The site on this target, a glycine cleavage system regulatory protein-like protein from Candidatus Magnetoglobus multicellularis str. Araruama, posed a mixed chemical problem. Its strands and loops placed nonpolar side chains among acidic and basic ones, so a binder had to cover greasy patches without stranding the charges beside them. All structures and binding effects described here were predicted by computation, not measured.

Target sequence: MKNIYITTVLGPDRPDIMKSLAIVTRGRGGEWLTSKVMKLDGQFTAMMKVTIEQEVEGKLKAELEEKFKDLTFIYAEAASDKEKPLETINLVVECKDRSGLTKDINSIISGNELQVDRMDFDRYEVSGIGVAVFSAKLSISVPEGTDKETIAEYFEEMPDDVRVKLV

Starting minibinder, 77 residues: MTDEERVAREMRKSLKRRGIDYEVKGVHPANPISGEVPDERFYAAKLLKPDGKPLYVFTMVDKDDEVDKNPFIFEVN

Predicted structure:
Amino acid sequence: MKNIYITTVLGPDRPDIMKSLAIVTRGRGGEWLTSKVMKLDGQFTAMMKVTIEQEVEGKLKAELEEKFKDLTFIYAEAASDKEKPLETINLVVECKDRSGLTKDINSIISGNELQVDRMDFDRYEVSGIGVAVFSAKLSISVPEGTDKETIAEYFEEMPDDVRVKLV
Amino acid sequence: MTDEERVAREMRKSLKRRGIDYEVKGVHPANPISGEVPDERFYAAKLLKPDGKPLYVFTMVDKDDEVDKNPFIFEVN
């Protein structure tokens, strides 16, 4: 009988970390159905949806923790297949940098009950022009068939000039 | 053709669609303040409208080496 669960791993980044984890996982008969990876300031984290035979699950977990002692592993139950189908909308919000941008974006997210899976903020300074641009990349899970333009319009209601790009 | 030249061409097209037919000069790289390296390469320009007020254009070349055809154009009042 196969189990499906989420493995979260975090710790110091290093070359080929995902390849090394995949080798150990496949070596014990595990398979990654999907993975999400983030690296920030020399740290790494990943979440993988794992399927494996129930009888060997404990051995995989033990070997991962033994071979990667500098990493922290956390395991969680996978969501059931009873959940409604979702699709992902990717968008970029660009505007002139100002205070309160993160607050305004979060207010739109909470006010419209959006499920945000990824939110990356960057600011771009422009040499010789004297202006900075704020950029937010968002990945949003919505029910299948959701009108993507409706989602983009929520962010277009921000004050000042704003550009919203569906990716 | 350089990124700056390709970007300037797309900026001119977008401005012309808005009824603004200016020469686009002074395209500059825009760098992330965080110091992280993005997949895209960003650029901006500052132009003057006929009334003397500035118009700013911000855009990028994506990871597939394609110039964004719909740059972000904004003003500061």

Each variant was made from the running best, initially this starting design, and every mutation was in the binder.

## Variant 1: H28Y/F58L

His28, in a loop, lay against the target's Ser127 and Ile129, while the strand residue Phe58 contacted its Glu94, Tyr124 and Val133. Predicted affinity after H28Y/F58L stood far below that of the running best. No reliable pose emerged. Leucine may have underfilled the space beside target Tyr124, although Tyr28 could also have contributed.

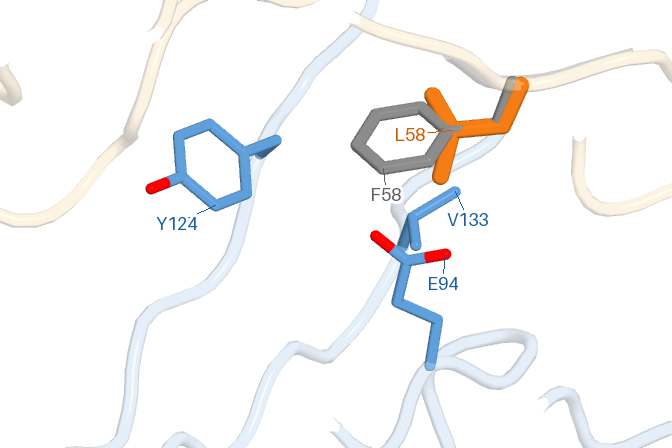
F58L near target Glu94, Tyr124 and Val133, with the variant laid onto the earlier pose (old side chain gray, new orange, target residues blue). Each close-up shows one of several predicted models, with close polar atoms joined by dashes; a bond that most other predictions lack is treated as absent in the text.

## Variant 2: H28E/I33M

His28 was replaced along with the loop residue Ile33, which paired backbone to backbone with target Arg123 and rested on Arg123 and Glu125. Compared with the running best, the binder carrying H28E/I33M showed a predicted gain in affinity, and both mutations were kept. Glu28 had no persistent partner. Met33 held on to Arg123, and both it and binder Ser34 hydrogen-bonded to target Asp122. Flexible methionine may have let the loop settle closer.

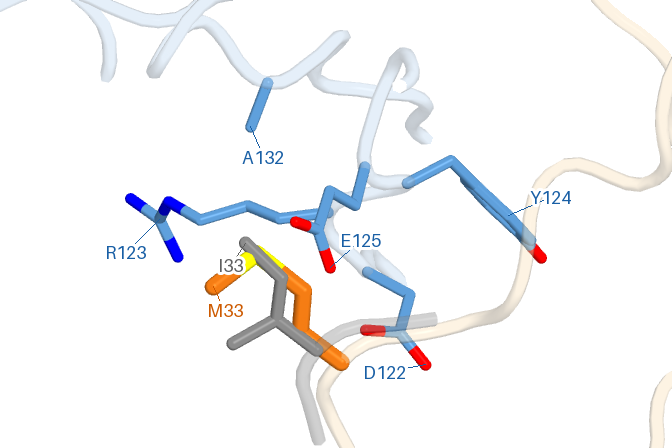
I33M beside target Asp122, Arg123, Tyr124, Glu125 and Ala132.

## Variant 3: F42H/D68E/E75K

The strand residue Phe42 touched target Tyr124. In the loops, Asp68 formed salt bridges with target Arg163 and Lys165, and Glu75 grazed target Lys96 and Asp161. With F42H/D68E/E75K swapped in, the binder was predicted to bind more strongly and became the running best. His42 and Glu68 preserved the old contacts, and Lys75 made backbone hydrogen bonds to Lys96 and Asp161, although the bonds to target Asp122 disappeared. Removing an acid near Asp161 may have helped, but no mutation was isolated.

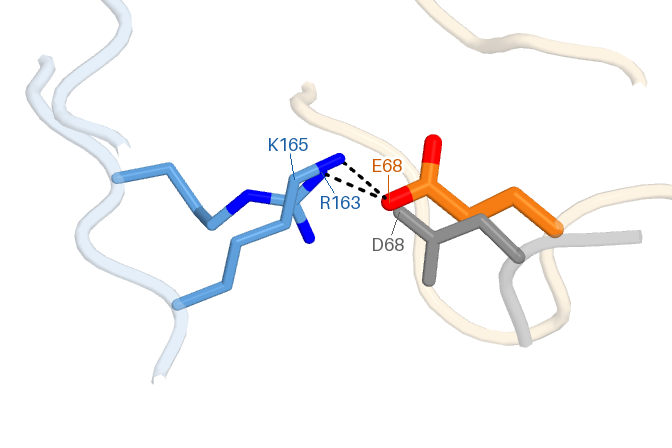
D68E with target Arg163 and Lys165.

## Variant 4: Y56F/E68G/F74L/N77S

On the binder's strands, Tyr56 contacted target Ile129, and Phe74 covered target Lys96, Val133 and Asp161. Glu68 bridged to target Arg163 and Lys165, while Asn77 was free. For this variant, binding was expected to be weaker than the running best's. Phe56 kept its contact and Ser77 only brushed the target. Gly68 lost the salt bridges, Leu74 shifted toward target Cys95 and Arg163, and binder Asn31 lost its backbone bond to target Glu125. New contacts from binder Asp39 and Met60 apparently did not compensate.

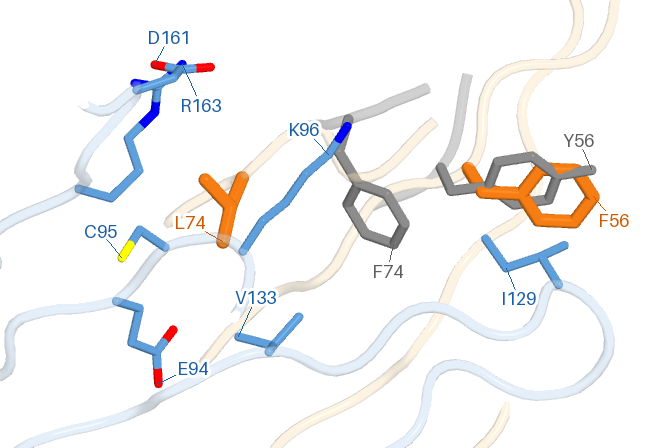
F74L and Y56F near target Cys95, Lys96, Ile129, Val133, Asp161 and Arg163, with the old binder laid onto the new pose.

## Variant 5: P32M/F72Y

Pro32, in a loop, rested on target Tyr124. The strand residue Phe72 sat among the target's Glu94, Cys95, Val133, Asp161, Val162 and Arg163. Computed affinity after P32M/F72Y fell far below that of the running best, and the binder could not be placed with confidence. The added hydroxyl may have crowded this niche, or losing proline may have loosened the loop.

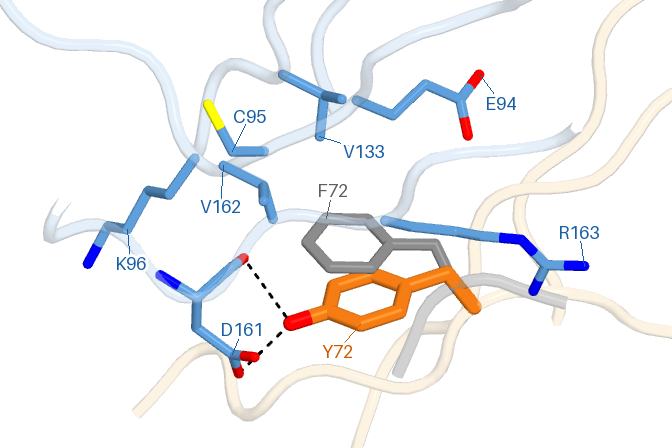
F72Y among target Glu94, Cys95, Val133, Asp161, Val162 and Arg163.

## Variant 6: E28R/A30V/F74H

Glu28 by now hydrogen-bonded to target Ser127, Ala30 skimmed target Tyr124 and Glu125, and Phe74 covered target Lys96, Val133 and Asp161. Relative to the running best, E28R/A30V/F74H brought a large predicted loss of affinity. The pose was uncertain. Smaller and more polar than phenylalanine, histidine probably suited Val133 poorly, although either loop mutation could have shared the blame.

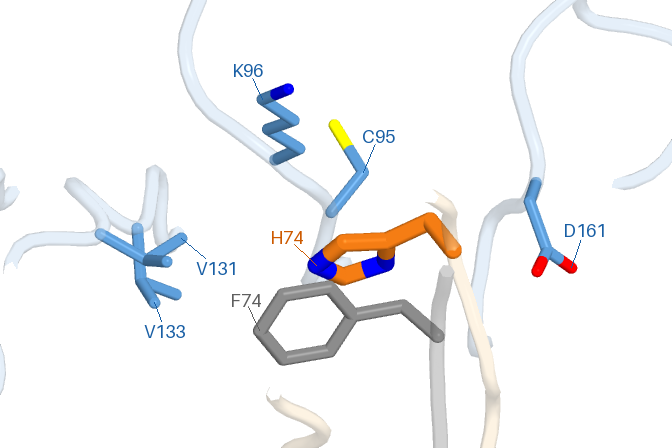
F74H near target Cys95, Lys96, Val131, Val133 and Asp161.

## Variant 7: M33R/T59S/K75E

Met33 lay on target Arg123 and Glu125, Thr59 had no lasting contact, and Lys75 made backbone hydrogen bonds to target Lys96 and Asp161. With M33R/T59S/K75E, the binder was modelled to bind about as well as the running best, which was retained. Arg33 gained salt bridges to target Asp97 and Glu125 but brought its charge close to Arg123, so attraction and repulsion may have cancelled. Glu75 kept only the Asp161 bond, and Ser59 stayed free.

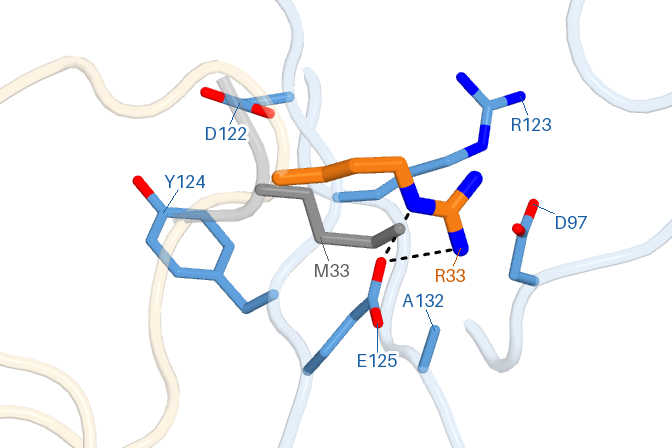
M33R near target Asp97, Asp122, Arg123 and Glu125.

## Variant 8: N70D/F72L

The loop residue Asn70 made a backbone hydrogen bond to target Arg163, and Phe72 occupied the niche around target Cys95 and Val162. For the N70D/F72L variant, binding was expected to be stronger than the running best's, and both mutations were carried forward. Asp70 kept the bond while adding negative charge near a basic patch. Leu72 contacted only target Glu94, Cys95, Val162 and Arg163, and binder Glu28 bonded to the backbone of target Ser127 and Gly128. The smaller leucine may have allowed the whole binder to seat better.

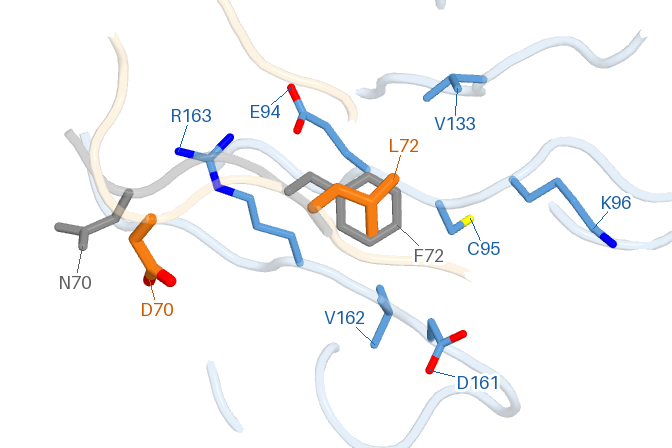
F72L and N70D near target Glu94, Cys95, Val162 and Arg163.

## Variant 9: F58L/E68F

Phe58 contacted target Glu94, Tyr124 and Val133, and Glu68 was paired with target Arg163 and Lys165. Predicted affinity after F58L/E68F stood far below that of the running best. No dependable pose was found. Phe68 could not form salt bridges, and the recurrence of F58L in a large loss suggested, without proving, that position 58 needed its ring.

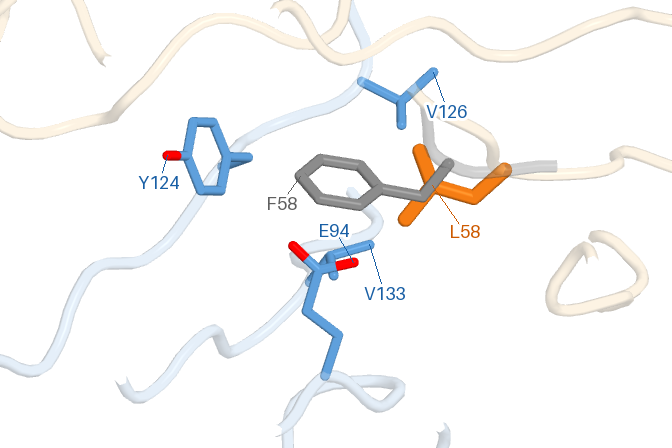
F58L near target Glu94, Tyr124, Val126 and Val133.

## Variant 10: S34V/F74K

Ser34 only grazed target Asp122, whereas Phe74 lay across target Lys96, Val131, Val133 and Asp161. Against the running best, the binder carrying S34V/F74K showed a steep drop in computed affinity. Its placement was unresolved. Lysine would have put a charge against the valines and beside Lys96, making it the likelier cause.

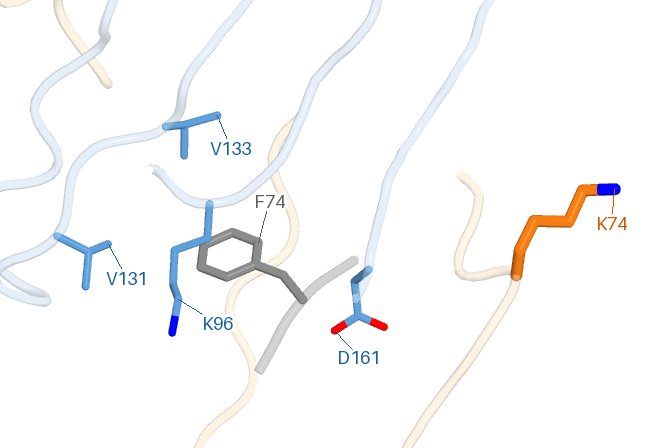
F74K near target Lys96, Val131, Val133 and Asp161, with the variant laid onto the earlier pose.

## Variant 11: Y56D/L72Y

Tyr56 rested on target Ile129, and Leu72 on target Glu94, Cys95, Val162 and Arg163. Swapping in Y56D/L72Y left a much weaker predicted binder, with no trustworthy pose. Aspartate was probably a poor partner for isoleucine, and tyrosine may again have been too large or polar for position 72.

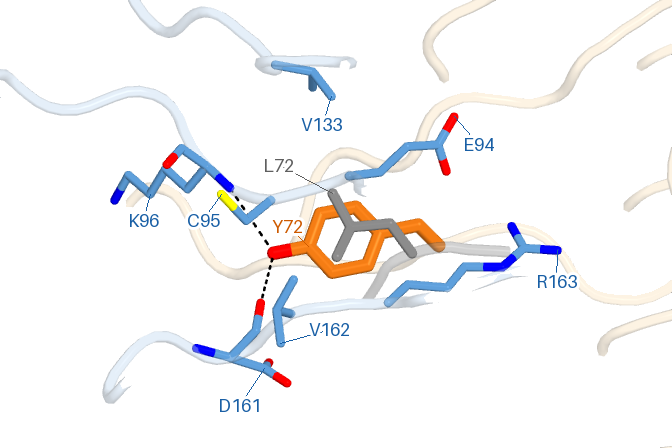
L72Y among target Glu94, Cys95, Val162 and Arg163.

## Variant 12: M33D/E68W/L72V/V76Q

On the target, Met33 touched Arg123 and Glu125, Glu68 bridged to Arg163 and Lys165, Leu72 lay by Cys95 and Val162, and Val76 met Val131. For this variant, binding was expected to be far weaker than the running best's. No settled arrangement emerged. The mutations shortened or polarized nonpolar side chains and removed a salt-bridging acid, so no single cause could be assigned.

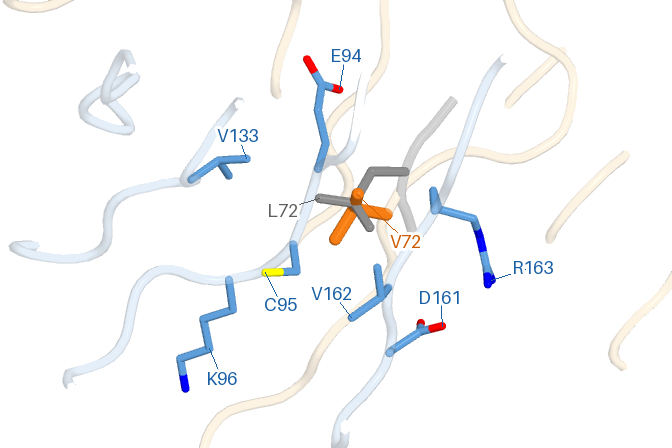
L72V among target Glu94, Cys95, Val162 and Arg163.

## Variant 13: V7I/R18Q/N31R/K69Q

The helix residues Val7 and Arg18 and the loop residue Lys69 made no sustained contact, while Asn31 paired backbone to backbone with target Glu125. Modelled affinity after V7I/R18Q/N31R/K69Q stood above that of the running best, and all four mutations were kept. Arg31 retained the backbone bond, the other three remained off the interface, and binder Glu68 moved near the like-charged target Glu94. These contacts did not explain the gain. Arg31 may have attracted Glu125 at a distance, but no salt bridge appeared.

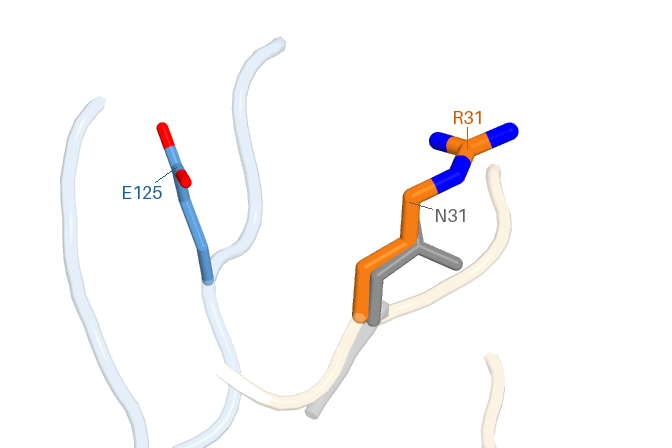
N31R beside target Glu125.

## Variant 14: M33Q/I73M

Met33 lay along target Arg123, Tyr124 and Glu125, and the strand residue Ile73 brushed target Asp161. Compared with the running best, the binder carrying M33Q/I73M showed a large predicted loss of affinity. Gln33 kept the backbone bond to Arg123 and lost only the Tyr124 contact, while Met73 touched Asp161 as lightly as before. Such small changes left the loss unexplained.

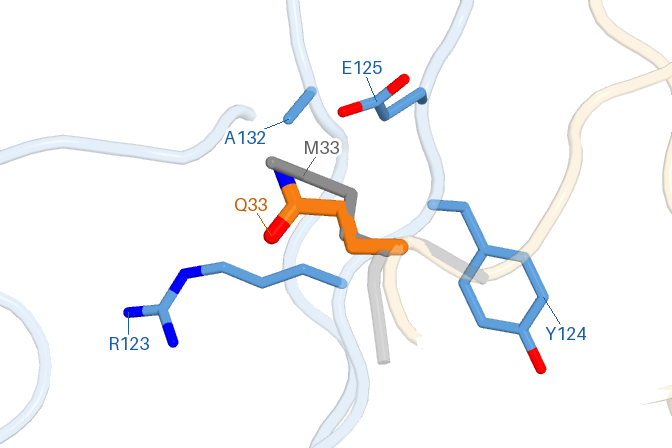
M33Q beside target Arg123, Tyr124, Glu125 and Ala132.

## Variant 15: H42V/K75R

His42 contacted target Tyr124, and Lys75 made a backbone hydrogen bond to target Asp161. With H42V/K75R swapped in, the binder was computed to bind more weakly. Val42 still reached Tyr124, and Arg75 added a salt bridge to Asp161. That exposed ion pair may have been worth less than a ring against Tyr124.

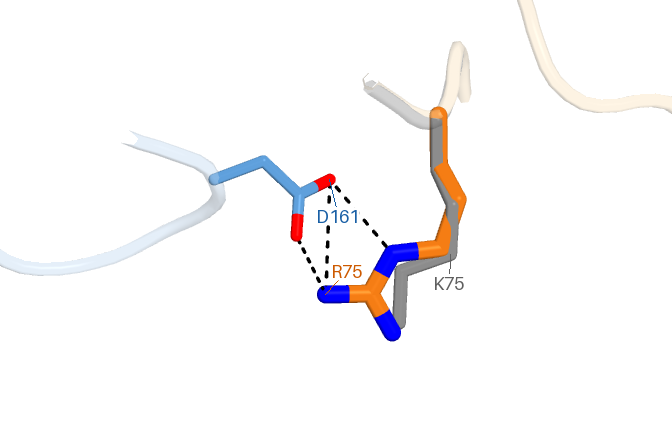
K75R with target Asp161.

## Variant 16: R31N/K75E

Both mutations restored starting residues, at positions that made backbone hydrogen bonds to target Glu125 and Asp161, respectively. For the R31N/K75E variant, binding was expected to be far weaker than the running best's. Asn31 kept its bond, but Glu75 switched to target Lys96. Binder Phe74 lost target Asp161, and binder Glu28 lost target Val126. Removing positive charge near target acids may have been costly, although Glu75 had been tolerated alongside Arg33 in variant 7.

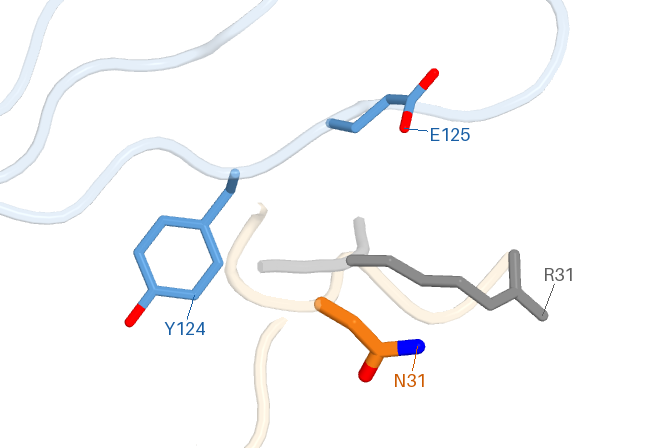
R31N beside target Tyr124 and Glu125.

## Variant 17: R31K/M33I

Arg31 paired with the backbone of target Glu125, and Met33 lay along target Arg123, Tyr124 and Glu125. Predicted affinity after R31K/M33I stood about level with that of the running best, which was retained. Both backbone pairings survived, although Ile33 did not reach Tyr124. Conserving charge at position 31 and nonpolar character at 33 probably sufficed.

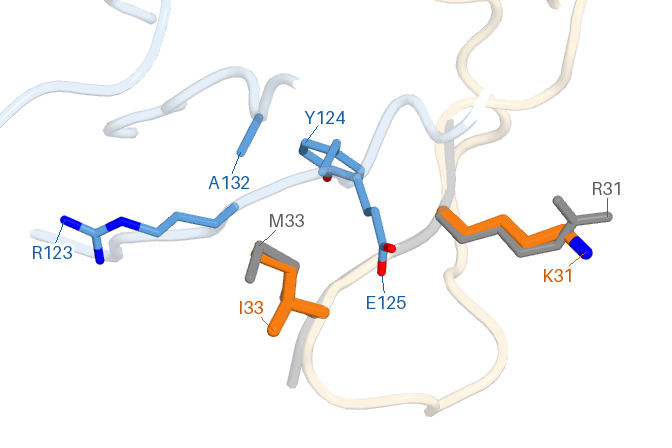
M33I and R31K beside target Arg123, Tyr124, Glu125 and Ala132.

## Final design and site requirements

The best design overall was variant 13, which also carried the mutations of variants 2, 3 and 8. Its interface was modelled with confidence, and its predicted binding was far stronger than the starting design's.

Final sequence: MTDEERIAREMRKSLKRQGIDYEVKGVEPARPMSGEVPDERHYAAKLLKPDGKPLYVFTMVDKDDEVEQDPLIFKVN

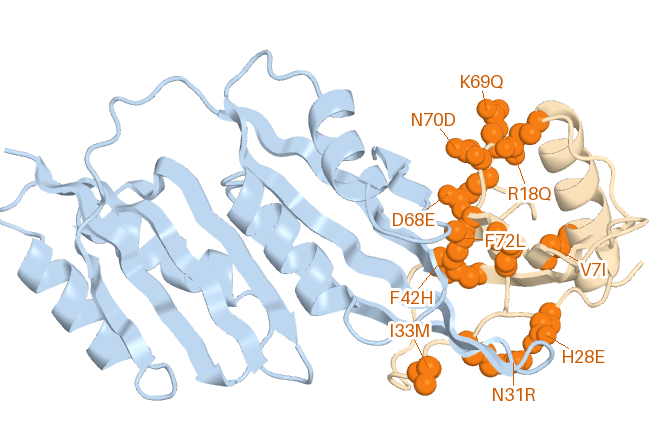
The final complex, with the target pale blue, the binder pale orange and side chains that differ from the start as orange spheres.

Because mutations always came in groups, each preference remained an inference. The predictions favored a nonpolar core on the binder's strands: Phe58 against target Tyr124 and Val133, Phe74 across target Lys96, Val131 and Val133, and Leu72 beside target Cys95. Around it they favored rings at binder positions 42 and 56, facing target Tyr124 and Ile129.

In the binder's loops, the predictions favored backbone pairing with target Glu125 and Arg123, with arginine or lysine at 31, proline at 32, and methionine or isoleucine at 33, where arginine was also tolerated. Glu28 suited the target's Ser127 and Gly128 backbone, Lys75 suited the surroundings of target Asp161, and acids at 68 and 70 suited the basic patch of target Arg163 and Lys165. The changes to avoid, each seen only in variants predicted to bind more weakly, were replacing Phe58 or Phe74, placing tyrosine or valine at 72, removing the acid at 68, and putting aspartate at 56 or aspartate or glutamine at 33.